Antibody substitutions at a loop-rich site on GroES

The target is GroES from Thermosipho melanesiensis, the co-chaperonin that caps the GroEL folding chamber.

Target sequence: MKVRPLGARLLIKPIQEEKRTEGGIVLPDTAKEKPMKAEVVAVGNLEDSDVDIVVGDKVIFSKYSGTEIKIEDDDYIIIDVEDILAKIED

The binder is an antibody Fv, starting from: VH: EVKLQQSGAELVKPGASVKLSCTASGFPITKTLIHWVKQRPGQGLEWIGRINNKRRSTKYDPKFQGKATITVDMYSNIAYLRLTSLTSEDTAVYYCGRLDLSKGEDLWGAGTTVTVSS VL: DIELTQSPSSVPVTLGESVSISCRSSTSLVDEGGNSPLYWFLQRPGQSPQLLIYYASFRASGVSDRFSGSGSGTDFTLRISRVEAGDFGVYYCLQTVKSPRTFGSGTKLEIK

Co-folded model of the target and the binder:
Amino acid sequence: MKVRPLGARLLIKPIQEEKRTEGGIVLPDTAKEKPMKAEVVAVGNLEDSDVDIVVGDKVIFSKYSGTEIKIEDDDYIIIDVEDILAKIED
Amino acid sequence: EVKLQQSGAELVKPGASVKLSCTASGFPITKTLIHWVKQRPGQGLEWIGRINNKRRSTKYDPKFQGKATITVDMYSNIAYLRLTSLTSEDTAVYYCGRLDLSKGEDLWGAGTTVTVSS
Amino acid sequence: DIELTQSPSSVPVTLGESVSISCRSSTSLVDEGGNSPLYWFLQRPGQSPQLLIYYASFRASGVSDRFSGSGSGTDFTLRISRVEAGDFGVYYCLQTVKSPRTFGSGTKLEIK
Repeated sequence: MKVRPLGARLLIKPIQEEKRTEGGIVLPDTAKEKPMKAEVVAVGNLEDSDVDIVVGDKVIFSKYSGTEIKIEDDDYIIIDVEDILAKIED
Repeated sequence: EVKLQQSGAELVKPGASVKLSCTASGFPITKTLIHWVKQRPGQGLEWIGRINNKRRSTKYDPKFQGKATITVDMYSNIAYLRLTSLTSEDTAVYYCGRLDLSKGEDLWGAGTTVTVSS
Repeated sequence: DIELTQSPSSVPVTLGESVSISCRSSTSLVDEGGNSPLYWFLQRPGQSPQLLIYYASFRASGVSDRFSGSGSGTDFTLRISRVEAGDFGVYYCLQTVKSPRTFGSGTKLEIK
């Protein structure tokens, strides 16, 4: 299945960081905060947005923004570019 | 009611400048893009440029660089198109529009007729 | 600049007939999302333009299902079924793949 964002939208994949106790135990999903970092997987049309975001960029997005979707057992978000707060460089 | 109200017809002399207004009613102009489109008598549509009010940036068709300047007064909720060094080629109807085309939405002003004559 | 050539430039149509209007682009119209940002407008005599179709094939809100768009790449078509009196005017295509965005040459739909 291939998602093609329309207009000034992105397909992003949240970056899940496992949190561990001092003993190295991976925390369950119920204890995790909703992620705010993601990788850009697809880009719609940003001609009217005056921003420079490309596929492969890592971004910080507005918490609880966008529409969550599942593609082949992975979680993605379709999000308006205006809900991207920052690019992560390096 | 959501609308764009454009200023009235202009009769101007060659070499002069004119400033056309496009007033937003029913929505704040501050988070929108306003486009300007030219239509010469009996001819098609030409995109002049647009202002992105959220990013405070403009884009122009290169043909209109130096001819047209798009500005906005966020307090008054008015977008402007300034045309300079007018010639007969500038005689046209000028439309403003909030064109959220990727969402299937458009909102147009009624157009302002500019006539350049000696 | 991307050039959009519409054909025919004028077409006389009898009420109730169906008609197709063509828009051909000088280059392939595909944005980074893999979609075609090609739009269709109707400008009725003495009026502002009105959006009919966005992204080649989606109808704008409130637009009759008698209007349908299709095509990809360089060739796009607007089909108007069962033409009504309100459908007469000039139809323009528009691309937003590359700045400057450009309108097509126009197709005048007139009563036969």

The site comprises loop residues Arg4 to Ala8, Gly44, Asn45 and Glu47 to Val51, with Arg9 and Val43 on strands and Glu82 in a helix. Binder residues are marked HC (heavy chain) or LC (light chain) and numbered sequentially along each; unmarked residues are the target's. All structures and binding outcomes are computed, and none comes from measurement.

The first step puts arginine in place of HC Lys59, which binds Glu47's side chain and backbone, and asparagine in place of HC Leu101, which has no steady contact. This variant is predicted to associate more readily than the start and becomes the best design so far. HC Arg59 adds a salt bridge to Asp50, its broader charged group plausibly spanning both acids, while HC Asn101 stays clear of the target.

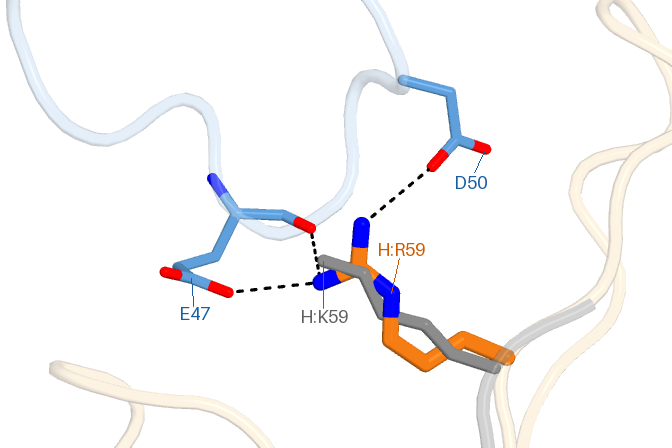
Arginine in place of HC Lys59 near Glu47 and Asp50, with the old side chain gray, the new orange and target residues blue. In every panel, a dashed line is a polar contact in that particular model; the text counts only contacts that most of the models share.

Step 2 puts leucine in place of HC Ser57, hydrogen-bonded to Asp50, and glutamine in place of LC Arg101, salt-bridged to Asp48. The target is predicted to be engaged far worse than by the best design so far. No reliable pose emerges, possibly because both acids lose a favorable partner.

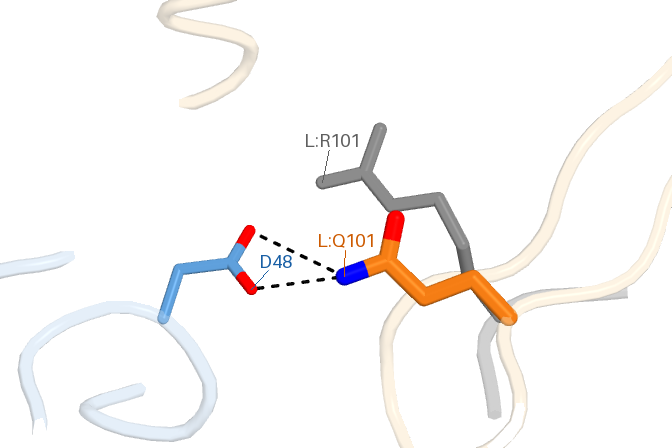
Glutamine in place of LC Arg101, with Asp48.

Step 3 puts arginine in place of HC Lys54, which binds Glu82, and glutamine in place of LC Glu32, which rests against Val43. The modelled complex is stabilized, and both are kept. The salt bridge and packing persist while a backbone hydrogen bond to Glu82 disappears, so contacts do not explain the gain. Less negative charge near an acidic site may help.

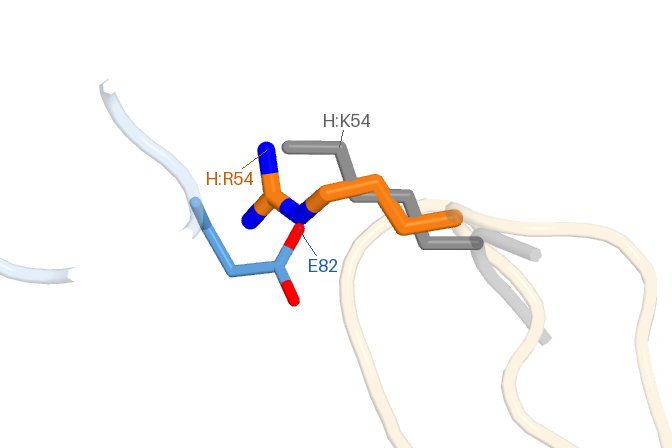
Arginine in place of HC Lys54, with Glu82.

Step 4 puts lysine in place of HC Arg50, which binds Asp48, Asp50 and the Glu47 backbone; proline in place of HC Arg54, paired with Glu82; and glycine in place of LC Val97, which grazes Glu47. The predicted hold loosens greatly. HC Lys50 keeps its salt bridges, but HC Pro54 scarcely reaches Glu82 and HC Arg59 loses its bridge to Glu47. Weaker charge pairing is a likely cause.

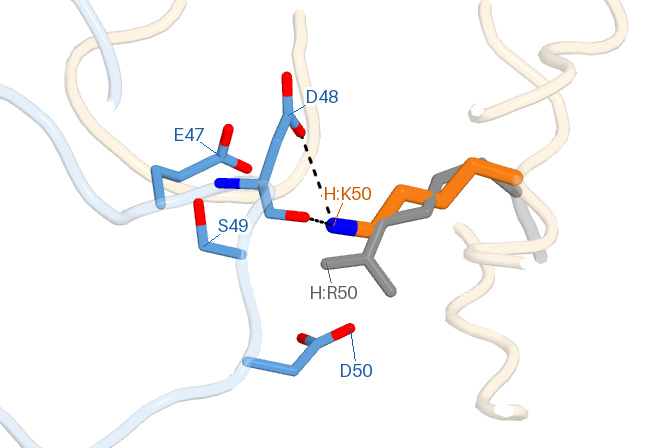
Lysine in place of HC Arg50, with Glu47 to Asp50.

Step 5 puts glycine in place of HC Ser102, which brushes Gly7 to Arg9, and leucine in place of LC Thr96, whose backbone bonds to Asn45. Together they appear to disfavor modelled binding. The Asn45 bond survives and HC Gly102 bonds to Arg9, but HC Lys103 leaves Asp80 for the like-charged Arg9, and heavy-chain bonds to the Glu47 backbone vanish. These shifts may account for the decline.

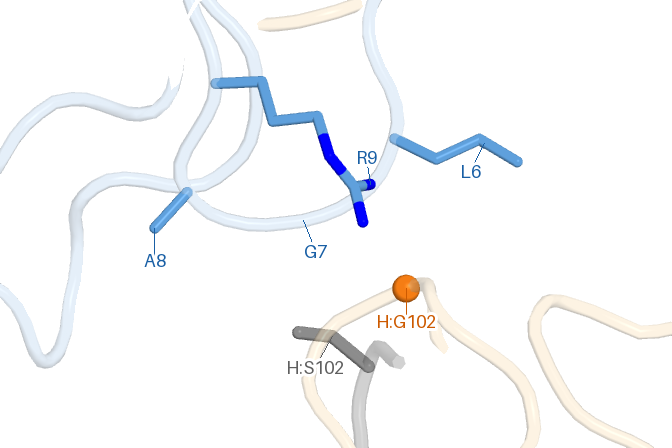
Glycine in place of HC Ser102, with Leu6 to Arg9.

Step 6 puts arginine in place of HC Thr30, which lacks steady contact; asparagine in place of HC Leu33, which lies against Asp48; and again leucine in place of LC Thr96, bonded to Asn45. Predicted binding is stronger, and all three carry forward. HC Asn33 hydrogen-bonds to the Asp48 backbone, LC Leu96 adds packing against Glu47, and HC Arg30 makes no lasting contact. A polar group may suit Asp48 better, though no substitution is isolated.

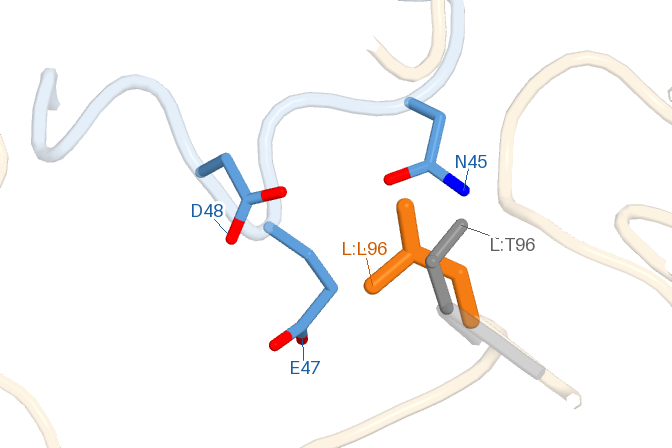
Leucine in place of LC Thr96, with Asn45, Glu47 and Asp48.

Step 7 puts serine in place of HC Asn33, bonded to the Asp48 backbone, and aspartate in place of HC Ser102, lightly touching Gly7 to Arg9. The variant is expected to associate less readily than the best design so far. HC Asp102 meets Gly7, but HC Ser33 seems too short to reach Asp48, and HC Asn52 also loses its bond to that backbone.

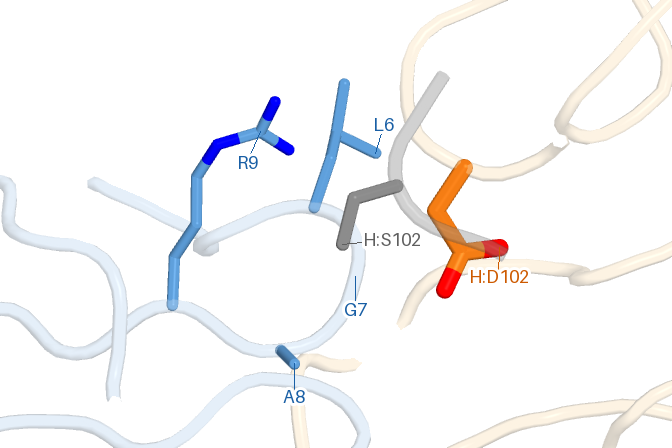
Aspartate in place of HC Ser102, with Leu6 to Arg9.

Step 8 puts arginine in place of LC Gly33, which pairs backbone to backbone with Val43 and Gly44; valine in place of LC Gly34, which grazes Arg4; and histidine in place of LC Tyr55, which covers Leu6 and bonds to Gly7. Predicted engagement is far worse, with no dependable pose. Side chains may crowd the glycine turn, and histidine offers Leu6 a smaller ring.

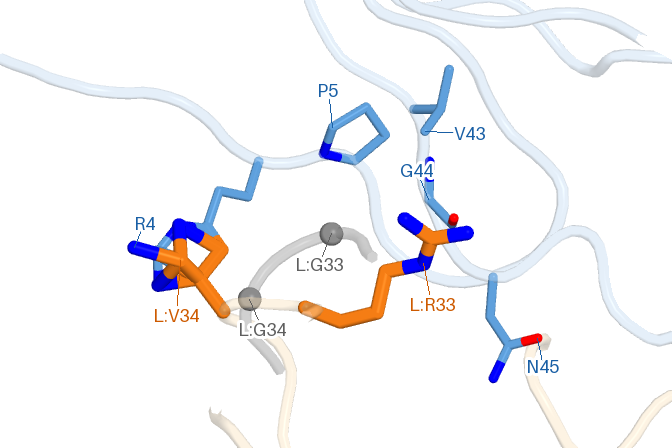
Arginine and valine in place of LC Gly33 and LC Gly34, with Arg4, Pro5 and Val43 to Asn45.

Step 9 puts glutamate in place of both LC Asp31, bonded to Asn45, and LC Gly34, beside Arg4, and serine in place of LC Asn35, which binds the Arg4 and Pro5 backbone. The modelled complex is greatly destabilized. LC Glu31 retains Asn45 and LC Glu34 gains a salt bridge to Arg4, but the backbone bonds of LC Asn35 and LC Gly33 are lost. The loop's fit apparently matters more than the added charge pair.

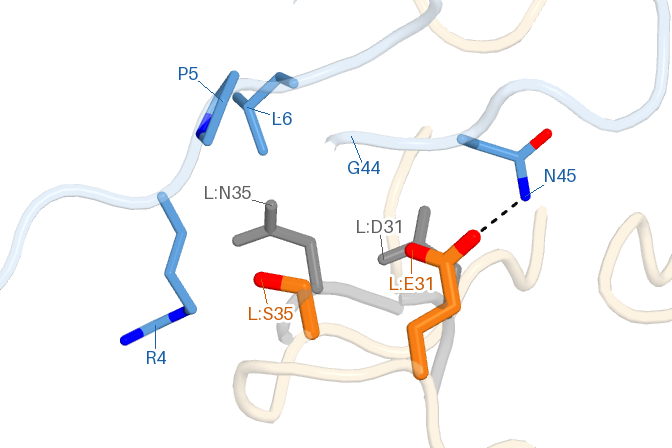
Serine in place of LC Asn35 and glutamate in place of LC Asp31, with Arg4 to Leu6, Gly44 and Asn45.

Step 10 puts leucine in place of LC Tyr55, on Leu6 and Gly7, and proline in place of LC Leu96, which contacts Asn45 and Glu47. The hold is predicted to loosen sharply, and no pose is trustworthy. Leucine lacks tyrosine's ring and hydroxyl, and proline may distort the backbone that meets Asn45.

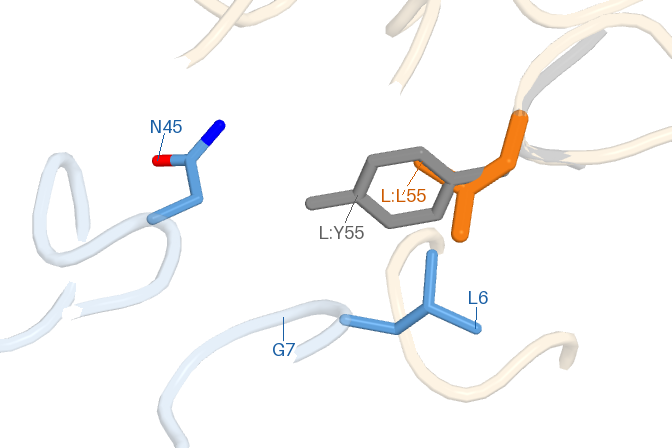
Leucine in place of LC Tyr55, overlaid on the earlier design's pose, with Leu6, Gly7 and Asn45.

Step 11 puts asparagine in place of HC Ser57, bonded to Asp50, and leucine in place of LC Gly33, paired with Val43 and Gly44. The pair strongly disfavors computed binding, leaving the pose uncertain. Either position may lack room for a larger residue.

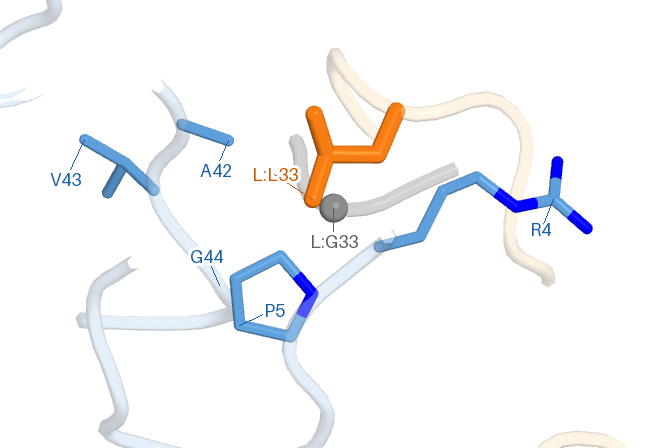
Leucine in place of LC Gly33, with Arg4, Pro5 and Ala42 to Gly44.

Step 12 puts histidine in place of HC Arg55, which bridges to Glu82 and lies against Asp50 and Val51, and lysine in place of HC Ser102, near Gly7 to Arg9. Predicted binding is about on par with the best design so far, which stands. HC His55 keeps only Val51, while HC Lys102 bridges to Asp80 and bonds through its backbone to Arg9. Gain and loss may cancel.

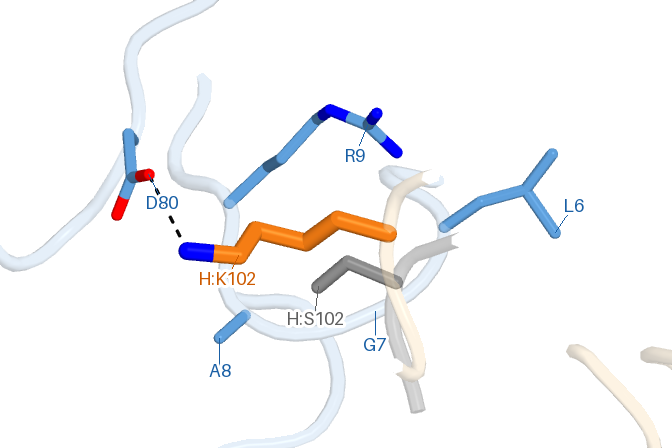
Lysine in place of HC Ser102, with Leu6 to Arg9 and Asp80.

Step 13 puts lysine in place of HC Arg55 and glutamine in place of HC Ser102, starting from those same contacts. The variant is predicted to associate about as readily and is not adopted. HC Lys55 touches only Asp50, while HC Gln102 hydrogen-bonds to Asn45, perhaps offsetting the lost Glu82 bridge.

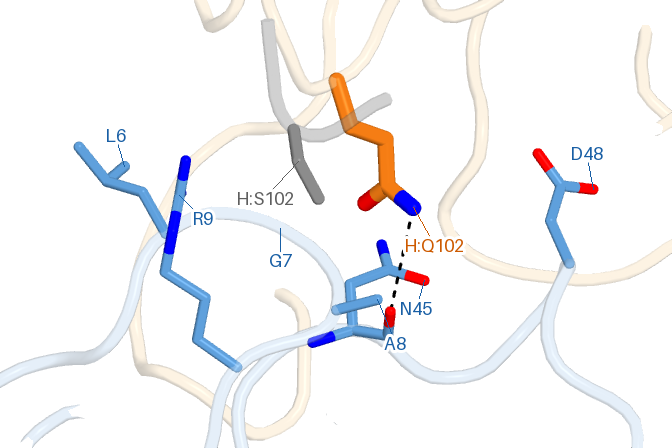
Glutamine in place of HC Ser102, with Leu6 to Arg9, Asn45 and Asp48.

Step 14 puts aspartate in place of LC Gly33, paired with Val43 and Gly44; tyrosine in place of LC Asn35, which contacts Arg4 to Leu6; and methionine in place of LC Pro37, which skims Asn45. Modelled engagement is far worse, without a credible pose. Added bulk probably disrupts this close-fitting loop.

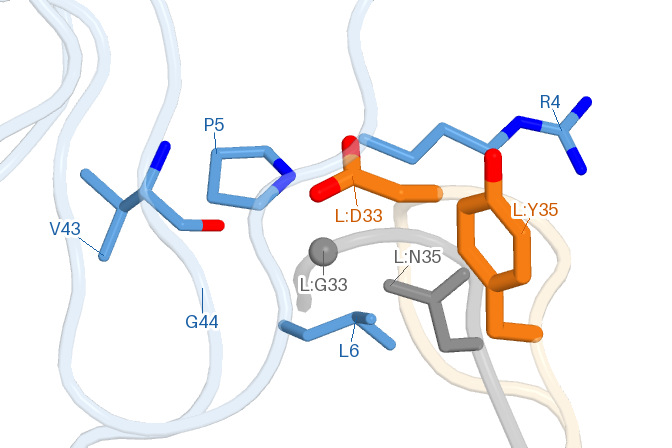
Aspartate and tyrosine in place of LC Gly33 and LC Asn35, overlaid on the earlier design's pose, with Arg4 to Leu6, Val43 and Gly44.

Step 15 puts tyrosine in place of both HC Asn33 and LC Arg101, which bind Asp48, and arginine in place of HC Ser57, bonded to Asp50. The modelled complex is greatly destabilized. HC Tyr33 bonds to Glu82 and LC Tyr101 to Asp48, but HC Arg57 merely leans on Asp50. The lost salt bridge and lost backbone bonds along this loop likely outweigh the additions.

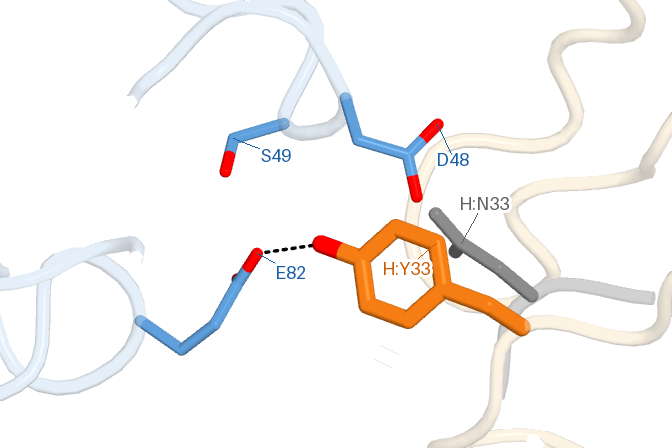
Tyrosine in place of HC Asn33, with Asp48, Ser49 and Glu82.

The best design overall combines steps 1, 3 and 6. It is predicted to bind far better than the start, with moderate confidence in its interface.

Final sequence: VH: EVKLQQSGAELVKPGASVKLSCTASGFPIRKTNIHWVKQRPGQGLEWIGRINNRRRSTRYDPKFQGKATITVDMYSNIAYLRLTSLTSEDTAVYYCGRLDNSKGEDLWGAGTTVTVSS VL: DIELTQSPSSVPVTLGESVSISCRSSTSLVDQGGNSPLYWFLQRPGQSPQLLIYYASFRASGVSDRFSGSGSGTDFTLRISRVEAGDFGVYYCLQLVKSPRTFGSGTKLEIK

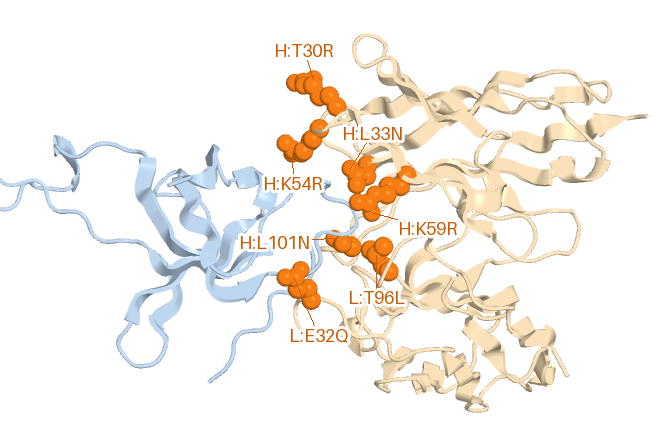
The final complex, with the target pale blue, the binder pale orange and side chains that differ from the start as orange spheres.

The predictions favor positive and polar side chains around Glu47, Asp48 and Asp50: arginine at HC 50, HC 59 and LC 101, asparagine at HC 33 and HC 52, and a small serine at HC 57. HC Arg54 and HC Arg55 face Glu82, although the latter appears replaceable when HC 102 gains long polar contacts.

Elsewhere they favor close backbone fit: LC Gly33 against Val43 and Gly44, LC Asn35 against Arg4 and Pro5, and the aromatic LC Tyr55 over Leu6 and Gly7, with LC Asp31 and LC Leu96 holding Asn45. They argue against enlarging HC Ser57 or the CDR-L1 glycines, placing proline at contact positions, and trading backbone hydrogen bonds for a new salt bridge. Because every step combines substitutions, each of these preferences remains an inference.